# Designing a minibinder against a halobacterial geranylgeranyl pyrophosphate synthase

Target sequence: MSATPLEQRRRRIDDRLEAVLTTVDPPALRDRLQRIVLAGGKRVRPLLTVCVADALDGDTETAVRYAAGIKLVHAASLVVDDIVDTAATRRGAPAAWVSFGPDGAVVASDGLIGEAFTLFAPTD

Starting binder sequence: NSRKERFMELFERLDDFDDEELEEFAEELAEMARENPEEFIEIILEIIEEFEEEAGGNGYFIYNILTALELIIIIIAYKIRDERRRRQ

Computed backbone of the complex, before any changes:
Amino acid sequence: MSATPLEQRRRRIDDRLEAVLTTVDPPALRDRLQRIVLAGGKRVRPLLTVCVADALDGDTETAVRYAAGIKLVHAASLVVDDIVDTAATRRGAPAAWVSFGPDGAVVASDGLIGEAFTLFAPTD
Amino acid sequence: NSRKERFMELFERLDDFDDEELEEFAEELAEMARENPEEFIEIILEIIEEFEEEAGGNGYFIYNILTALELIIIIIAYKIRDERRRRQ
Repeated sequence: MSATPLEQRRRRIDDRLEAVLTTVDPPALRDRLQRIVLAGGKRVRPLLTVCVADALDGDTETAVRYAAGIKLVHAASLVVDDIVDTAATRRGAPAAWVSFGPDGAVVASDGLIGEAFTLFAPTD
Repeated sequence: NSRKERFMELFERLDDFDDEELEEFAEELAEMARENPEEFIEIILEIIEEFEEEAGGNGYFIYNILTALELIIIIIAYKIRDERRRRQ
């Protein structure tokens, strides 16, 4: 069974997200970030980035790195939006501030932003 | 600019795209970047600025999302320009 090019791109983005999140310490923060980020979703914005880069014959791995960073930034913004709007659910699951408390959700959001910037920086 | 207005509309609906719509939009963006990279960059920057203006009170986090998209677009445009220079 072969995956479509779009499914392959989606898998690469998810693999990179998994790789960056497994490096997070302490384990409690890692688990929270994983729950926020790796829950379902279509990955539309990250996929658009990779698709445009591929269409331009750009460096796919660089595009995947930035696409993963975009996903992290977007996830962080949604966590904050739910706090500000006092939204109790997101996509049928409890909002992060409900699950972790408001302080825990803010820390998680900051962690997501921090990890995103590691993805945006040039690799050595 | 009618192309800017079209892209604004597509970006606003982006989360609702199926796979075919996504690939078609990506190809449309890429075609514009190939034809006129400076205009492409200008249009994307204008779209980012308009989304930031519409976002209003949540500017810090929305600004970061738009900044990330801007960086990706600039990197893609740079790769096209770099390849053109190597042919000379």

The target is geranylgeranyl pyrophosphate synthase from Halobacteria. The 88-residue helical binder initially covers a hydrophobic strip formed by target Val44, Leu47, Leu48, Cys51, Val52, Ala55 and Leu56, with the target's positively charged Arg10, Lys42 and Arg45 nearby.

All structures and effects on binding here are a model's predictions, plausible but not measured. Each trial makes substitutions in the current lead, the best binder so far. Because they come in groups, explanations involving any single substitution are inferences.

## Trial 1

Asp19Glu with Glu70Val is predicted to stabilize the complex. On binder helix 4, Glu70 has no stable partner, whereas valine nestles against target Thr49, Tyr66 and Ile70, a largely nonpolar patch that probably suits it better. In helix 2, Glu19 preserves the contact with target Leu6 and the salt bridge to Arg10, despite nearing the like-charged Glu7. The binder shifts, and both substitutions are carried forward.

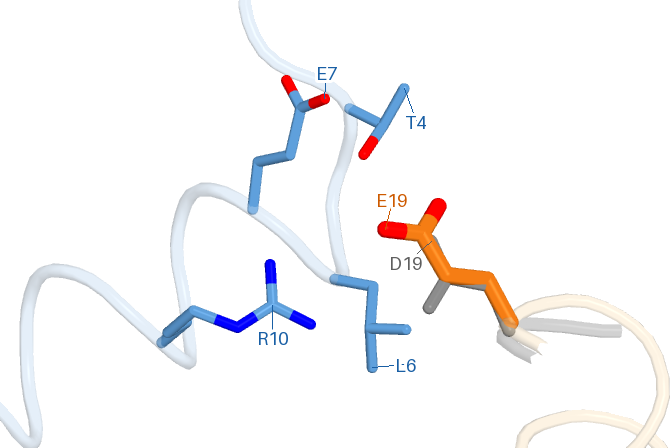
Asp19Glu beside target Leu6, Glu7 and Arg10, with the old side chain gray, the new one orange and target residues blue. Dashes in these pictures mark polar contacts in a single prediction; the discussion ignores those that don't recur across predictions.

## Trial 2

Phe11Gln, Asn64Asp, Thr67Asn and Arg81Tyr are strongly disfavored by the calculation. The binder moves, and its helix 4 loosens around target Arg45: position 64 loses its hydrogen bond and position 67 most of its packing. Binder Tyr81 rests on target Leu56 but lacks arginine's hydrogen bond to that backbone.

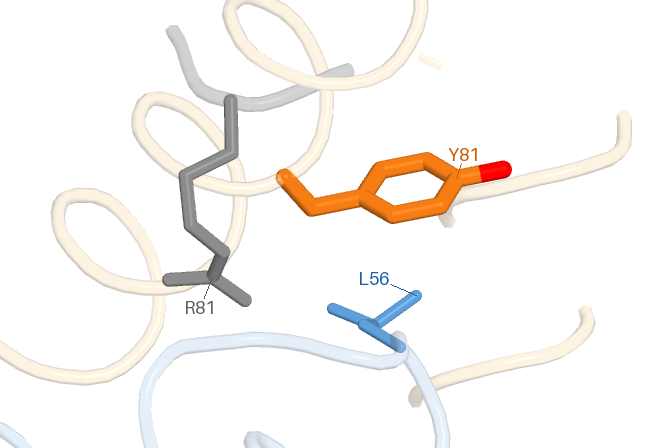
Arg81Tyr near target Leu56, with the old binder laid onto the new pose.

## Trial 3

Phe11Asp, Leu22Met, Ile74Tyr and Arg81Lys underperform badly in silico. In a shifted pose, binder Asp11 gains a salt bridge to target Arg45, and binder Tyr74 a hydrogen bond to the target's Asp59 backbone. However, binder positions 14 and 22 both leave target Leu48, and position 81 loses its hydrogen bond. The lost hydrophobic packing may outweigh the polar gains.

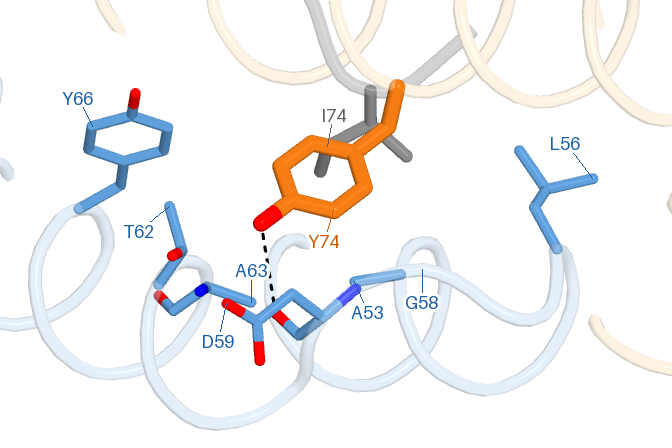
Ile74Tyr among target Ala53, Gly58, Asp59, Ala63 and Tyr66.

## Trial 4

The variant with Glu19Arg, Asn58Glu, Tyr60Leu and Arg81Phe is inferior by the score. Binder Arg19 still meets target Leu6, but the charge reversal removes the salt bridge to target Arg10. Phenylalanine at binder position 81 has no side-chain donor for the backbone of target Leu56. Either loss could matter.

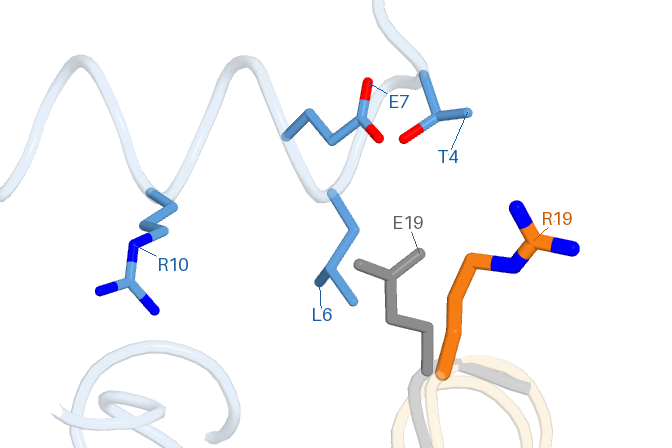
Glu19Arg beside target Leu6, Glu7 and Arg10.

## Trial 5

Together, Asp15Glu, Ile62Met, Tyr63Arg and Arg81Ser are predicted to be harmful. Binder Tyr63 lies against target Arg45, Pro46, Ile70 and His74, while arginine only grazes Arg45, perhaps because like charges repel. The pose changes and binder Asn64 loses its hydrogen bond to that residue. Binder Glu15 and Ser81 preserve the earlier polar contacts, and Met62 settles on target Ser77.

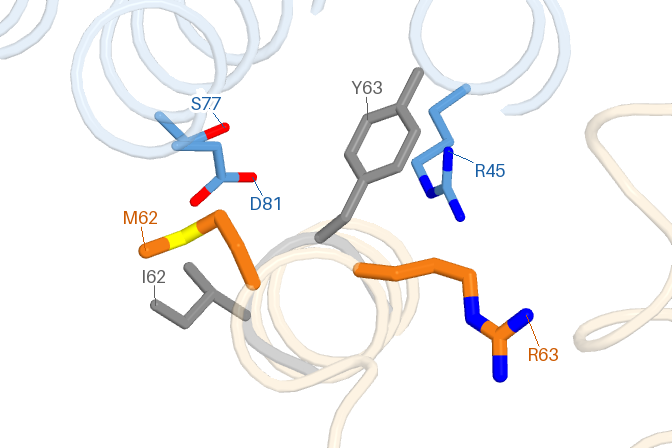
Tyr63Arg and Ile62Met near target Arg45, Ser77 and Asp81, with the old binder laid onto the new pose.

## Trial 6

Phe11Leu, Asp15Glu, Phe17His and Glu19Val are predicted to destabilize the complex greatly. Binder position 19 trades target Leu6 and the Arg10 salt bridge for contact with Lys42. Binder Glu15 still pairs with target Arg45, but the backbone hydrogen bond to Lys42 disappears. A poorer match to this basic edge is a likely cause.

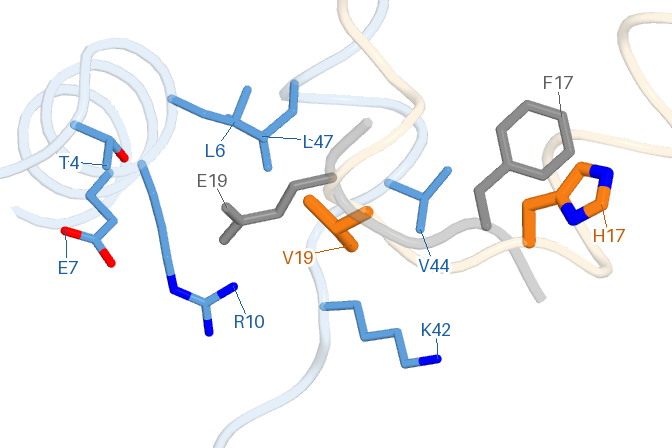
Glu19Val and Phe17His with target Leu6, Arg10 and Lys42.

## Trial 7

The calculation disfavors Ile62Trp with Asp82Met. Both sit in binder helix 4, where Ile62 only brushes target Val73 and Ser77, and neither new residue engages the target. Direct contacts explain little, although the binder moves and its Gly59 loses a backbone hydrogen bond to target Asp81.

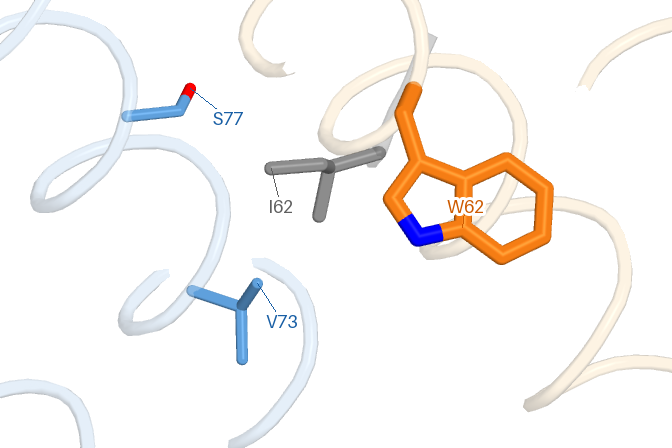
Ile62Trp near target Val73 and Ser77.

## Trial 8

Leu14Glu with Leu22Ile underperforms the current lead in silico. Leu14, in binder helix 1, covers target Val44, Arg45 and Leu48, whereas glutamate hardly reaches the first two. This spot seems to need a nonpolar side chain despite the nearby positive charge. Binder Ile22 retains target Leu47 and Leu48, exchanging Leu6 for Val44.

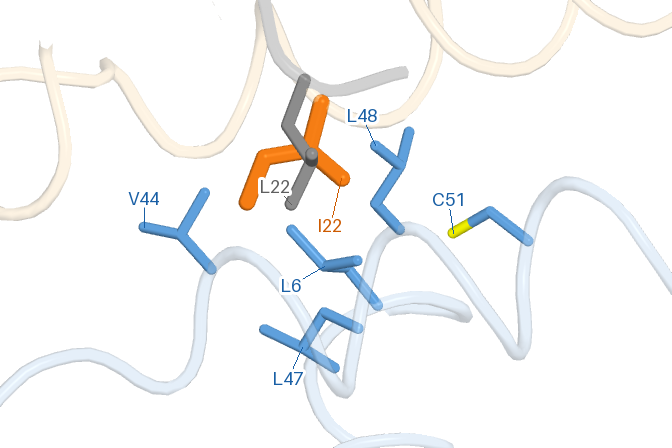
Leu22Ile among target Leu6, Val44, Leu47 and Leu48.

## Trial 9

Leu14Phe, Leu22Phe, Asn64Asp and Leu71Phe give a design that is far inferior by the score. All three rings reach target Leu48, but the binder is displaced, possibly by their bulk. Target Arg45 loses its salt bridge to binder Asp15 and its hydrogen bond to position 64. A new pairing with binder Glu52 apparently cannot compensate.

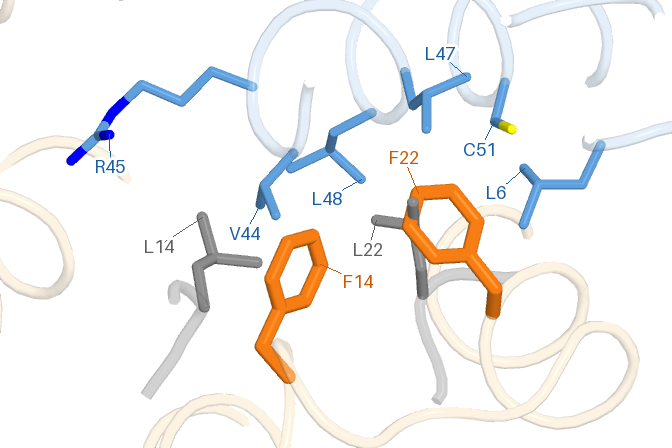
Leu22Phe and Leu14Phe with target Leu6, Val44, Leu47, Leu48 and Cys51.

## Trial 10

Asp15Lys with Leu66Lys is predicted to be harmful. Binder Lys15 puts a positive charge where aspartate pairs with target Arg45, and the salt bridge goes. Binder Lys66 abandons leucine's hydrophobic patch of target Ile70, Val73 and Phe120. The pose shifts, and both lysines look chemically mismatched.

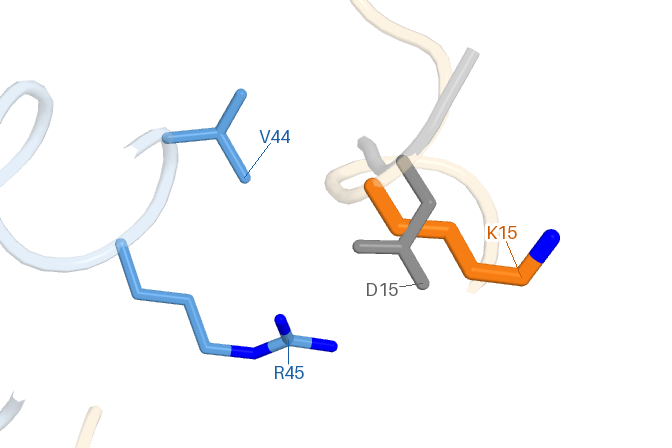
Asp15Lys beside target Val44 and Arg45.

## Trial 11

The combination of Phe17Met, Glu39Asp, Glu50Ile and Tyr63Ala outperforms the current lead in silico. Binder Ala63 keeps only target His74 among tyrosine's partners, but binder Tyr60 now meets target His74 and Leu78 and hydrogen-bonds to Arg90. Removing one ring may make room for the other. Binder Met17 remains peripheral, and positions 39 and 50 in helix 3 have no lasting target contact. All four substitutions are carried forward.

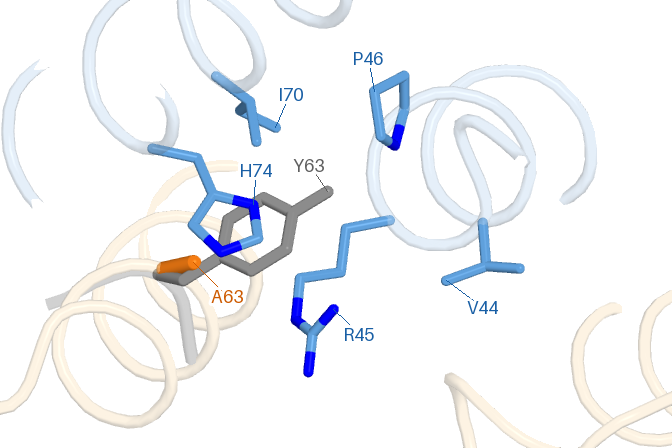
Tyr63Ala with target Arg45, Pro46, Ile70 and His74.

## Trial 12

Phe11Lys, Leu22Tyr, Ala30Ile and Ile75Phe are heavily disfavored by the calculation. The binder cannot be placed reliably, so its new contacts are unknown. Crowding along helix 2 is one possibility, since larger side chains replace Leu22, which faces target Leu47 and Leu48, and Ala30, which faces target Leu56.

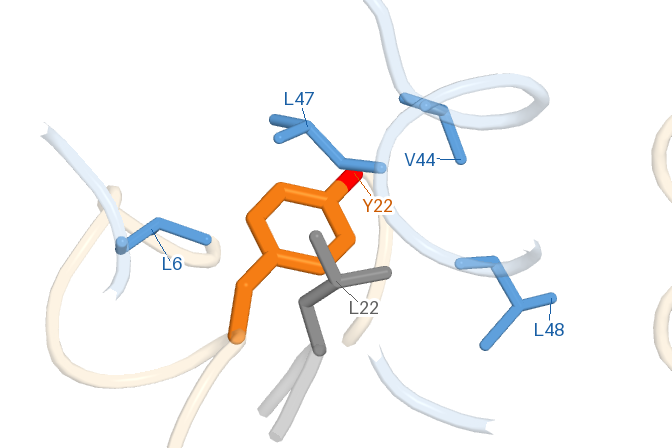
Leu22Tyr with target Leu6, Val44, Leu47 and Leu48.

## Trial 13

Leu22Met with Tyr60His is predicted to destabilize the complex. Binder Met22 adds target Leu6 and Val44 to its neighbors, yet binder Leu14 comes off target Leu48. Binder His60 hydrogen-bonds to target His74, while tyrosine's bond to Arg90 is lost. Touching more residues need not mean a better fit.

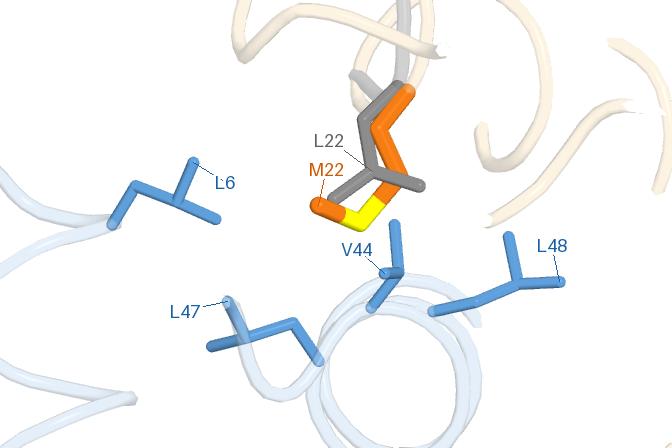
Leu22Met among target Leu6, Val44, Leu47 and Leu48.

## Trial 14

With Gly59Glu, Ile73Ala, Ile76Val and Ile80Gln, the design is superior by the score. In the binder loop before helix 4, Glu59 replaces glycine's backbone hydrogen bond to target Asp81 with packing against Leu78 and a salt bridge to Arg90. Binder Tyr60 gives up those two partners and gains target Arg45. The new charge pair is a plausible contributor, as the other new side chains make no persistent target contact. All four substitutions enter the current lead.

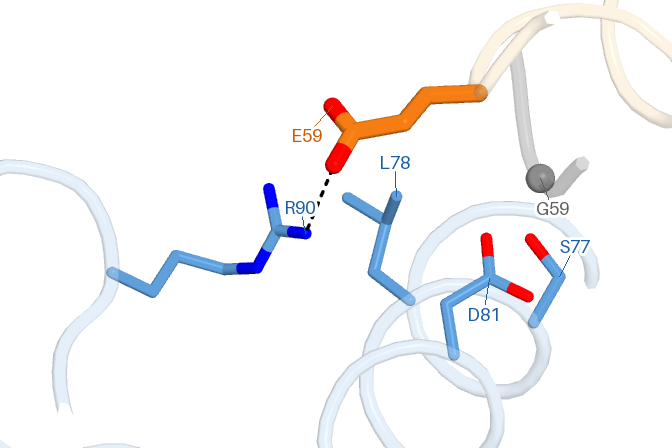
Gly59Glu near target Leu78, Asp81 and Arg90.

## Trial 15

Phe11Ile, Phe25Ile, Ala33Leu and Leu66His are predicted to be very harmful. As the binder shifts, its position 66 leaves target Ile70, Val73 and Phe120 for the more polar Arg45, His74 and Ser77. Binder Ile25 only skims target Leu48, which phenylalanine covers. Both hydrophobic patches therefore seem less well buried.

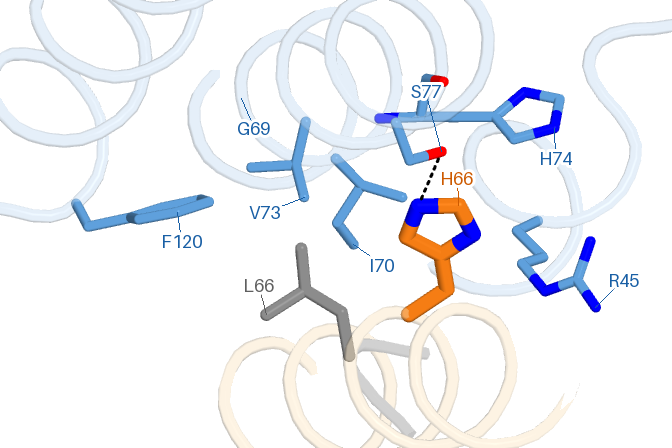
Leu66His with target Arg45, Ile70, Val73, His74, Ser77 and Phe120.

## Trial 16

Asp15Trp, Glu19Leu, Tyr60Glu and Leu66Val underperform severely in silico. No trustworthy arrangement of the complex emerges, leaving only the old contacts as clues. The substitutions remove the acids paired with target Arg45 and Arg10, take a ring off target His74, and shorten the side chain facing target Ile70, Val73 and Phe120.

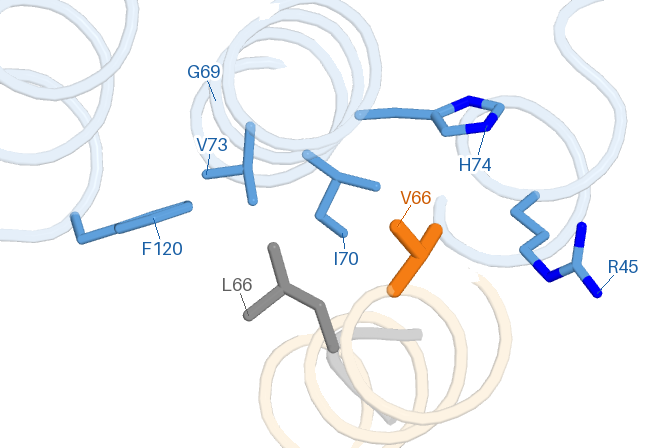
Leu66Val with target Ile70, Val73 and Phe120.

## Trial 17

Leu22Val, Ile48Val, Tyr60Asn and Ala63Phe are disfavored by the calculation. Binder Phe63 now lies against target Arg45 and His74, while binder Asn60 retains little of tyrosine's contact. Binder Glu59 loses target Leu78 and Arg90, again suggesting that a ring at position 63 hinders its neighbors. Binder Val22 also swaps target Leu6 for Val44.

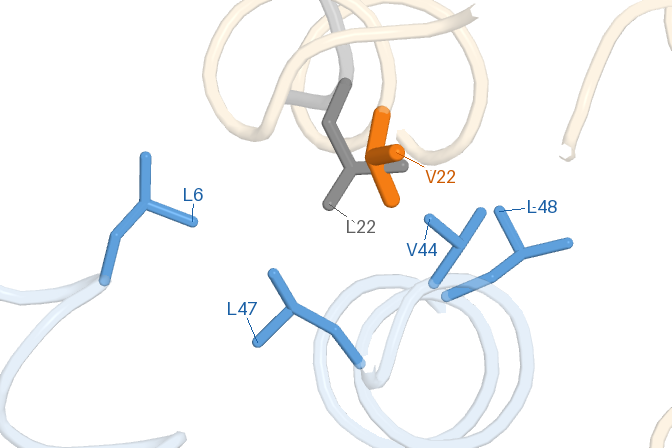
Leu22Val among target Leu6, Val44, Leu47 and Leu48.

## Trial 18

The set Leu14Met, Ala33Glu, Tyr60His and Ile74Val is far inferior by the score. Binder Met14 and His60 keep the same partners, but Glu33 brings a charge against the nonpolar target Leu56, whose backbone loses its hydrogen bond from binder Arg81. Binder positions 71 and 74 both lose target Thr49. These changes may add up.

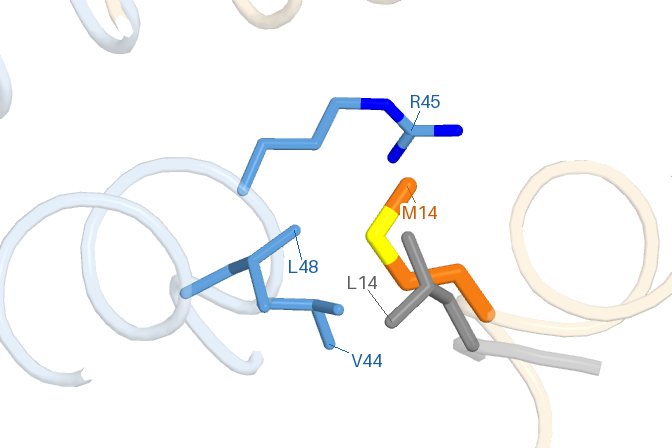
Leu14Met beside target Val44, Arg45 and Leu48.

## The final design

The best design comes from trial 14 and is far superior to the start by the score. It carries Phe17Met, Asp19Glu, Glu39Asp, Glu50Ile, Gly59Glu, Tyr63Ala, Glu70Val, Ile73Ala, Ile76Val and Ile80Gln, and its interface is predicted with confidence.

Final binder sequence: NSRKERFMELFERLDDMDEEELEEFAEELAEMARENPEDFIEIILEIIEIFEEEAGGNEYFIANILTALVLIAIIVAYKQRDERRRRQ

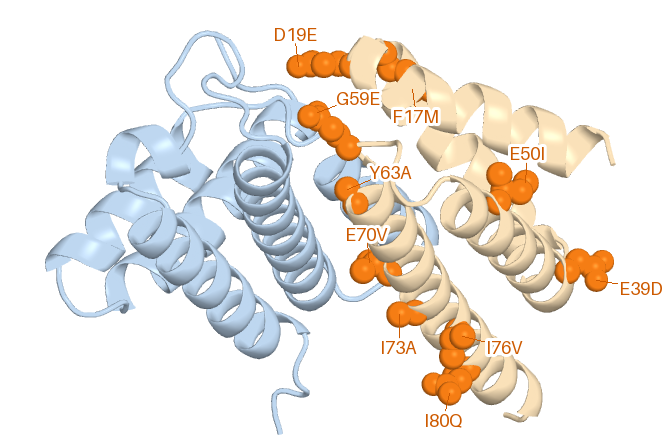
The final complex, with the target pale blue, the binder pale orange and side chains that differ from the start as orange spheres.

## What this target wants from a binder

The predictions favor nonpolar cover over two target patches. Binder Leu14, Leu22, Phe25 and Leu29 surround target Leu48, with small alanines at 26, 30 and 33 continuing along the strip. On helix 4, binder Leu66 and Val70 cover the patch around target Ile70.

At the edges, they favor acids facing arginines: binder Asp15 with target Arg45, Glu19 with target Arg10, and Glu59 with target Arg90. The favored design also keeps hydrogen bonds from binder Asn64 and Arg81, and pairs an aromatic Tyr60 with a small Ala63.

The calculations argue against charged or polar residues at binder positions 14 and 66, removing the acids at 15 and 19, and restoring a ring at 63. Every variant replacing Leu22 also underperforms, though always alongside other substitutions.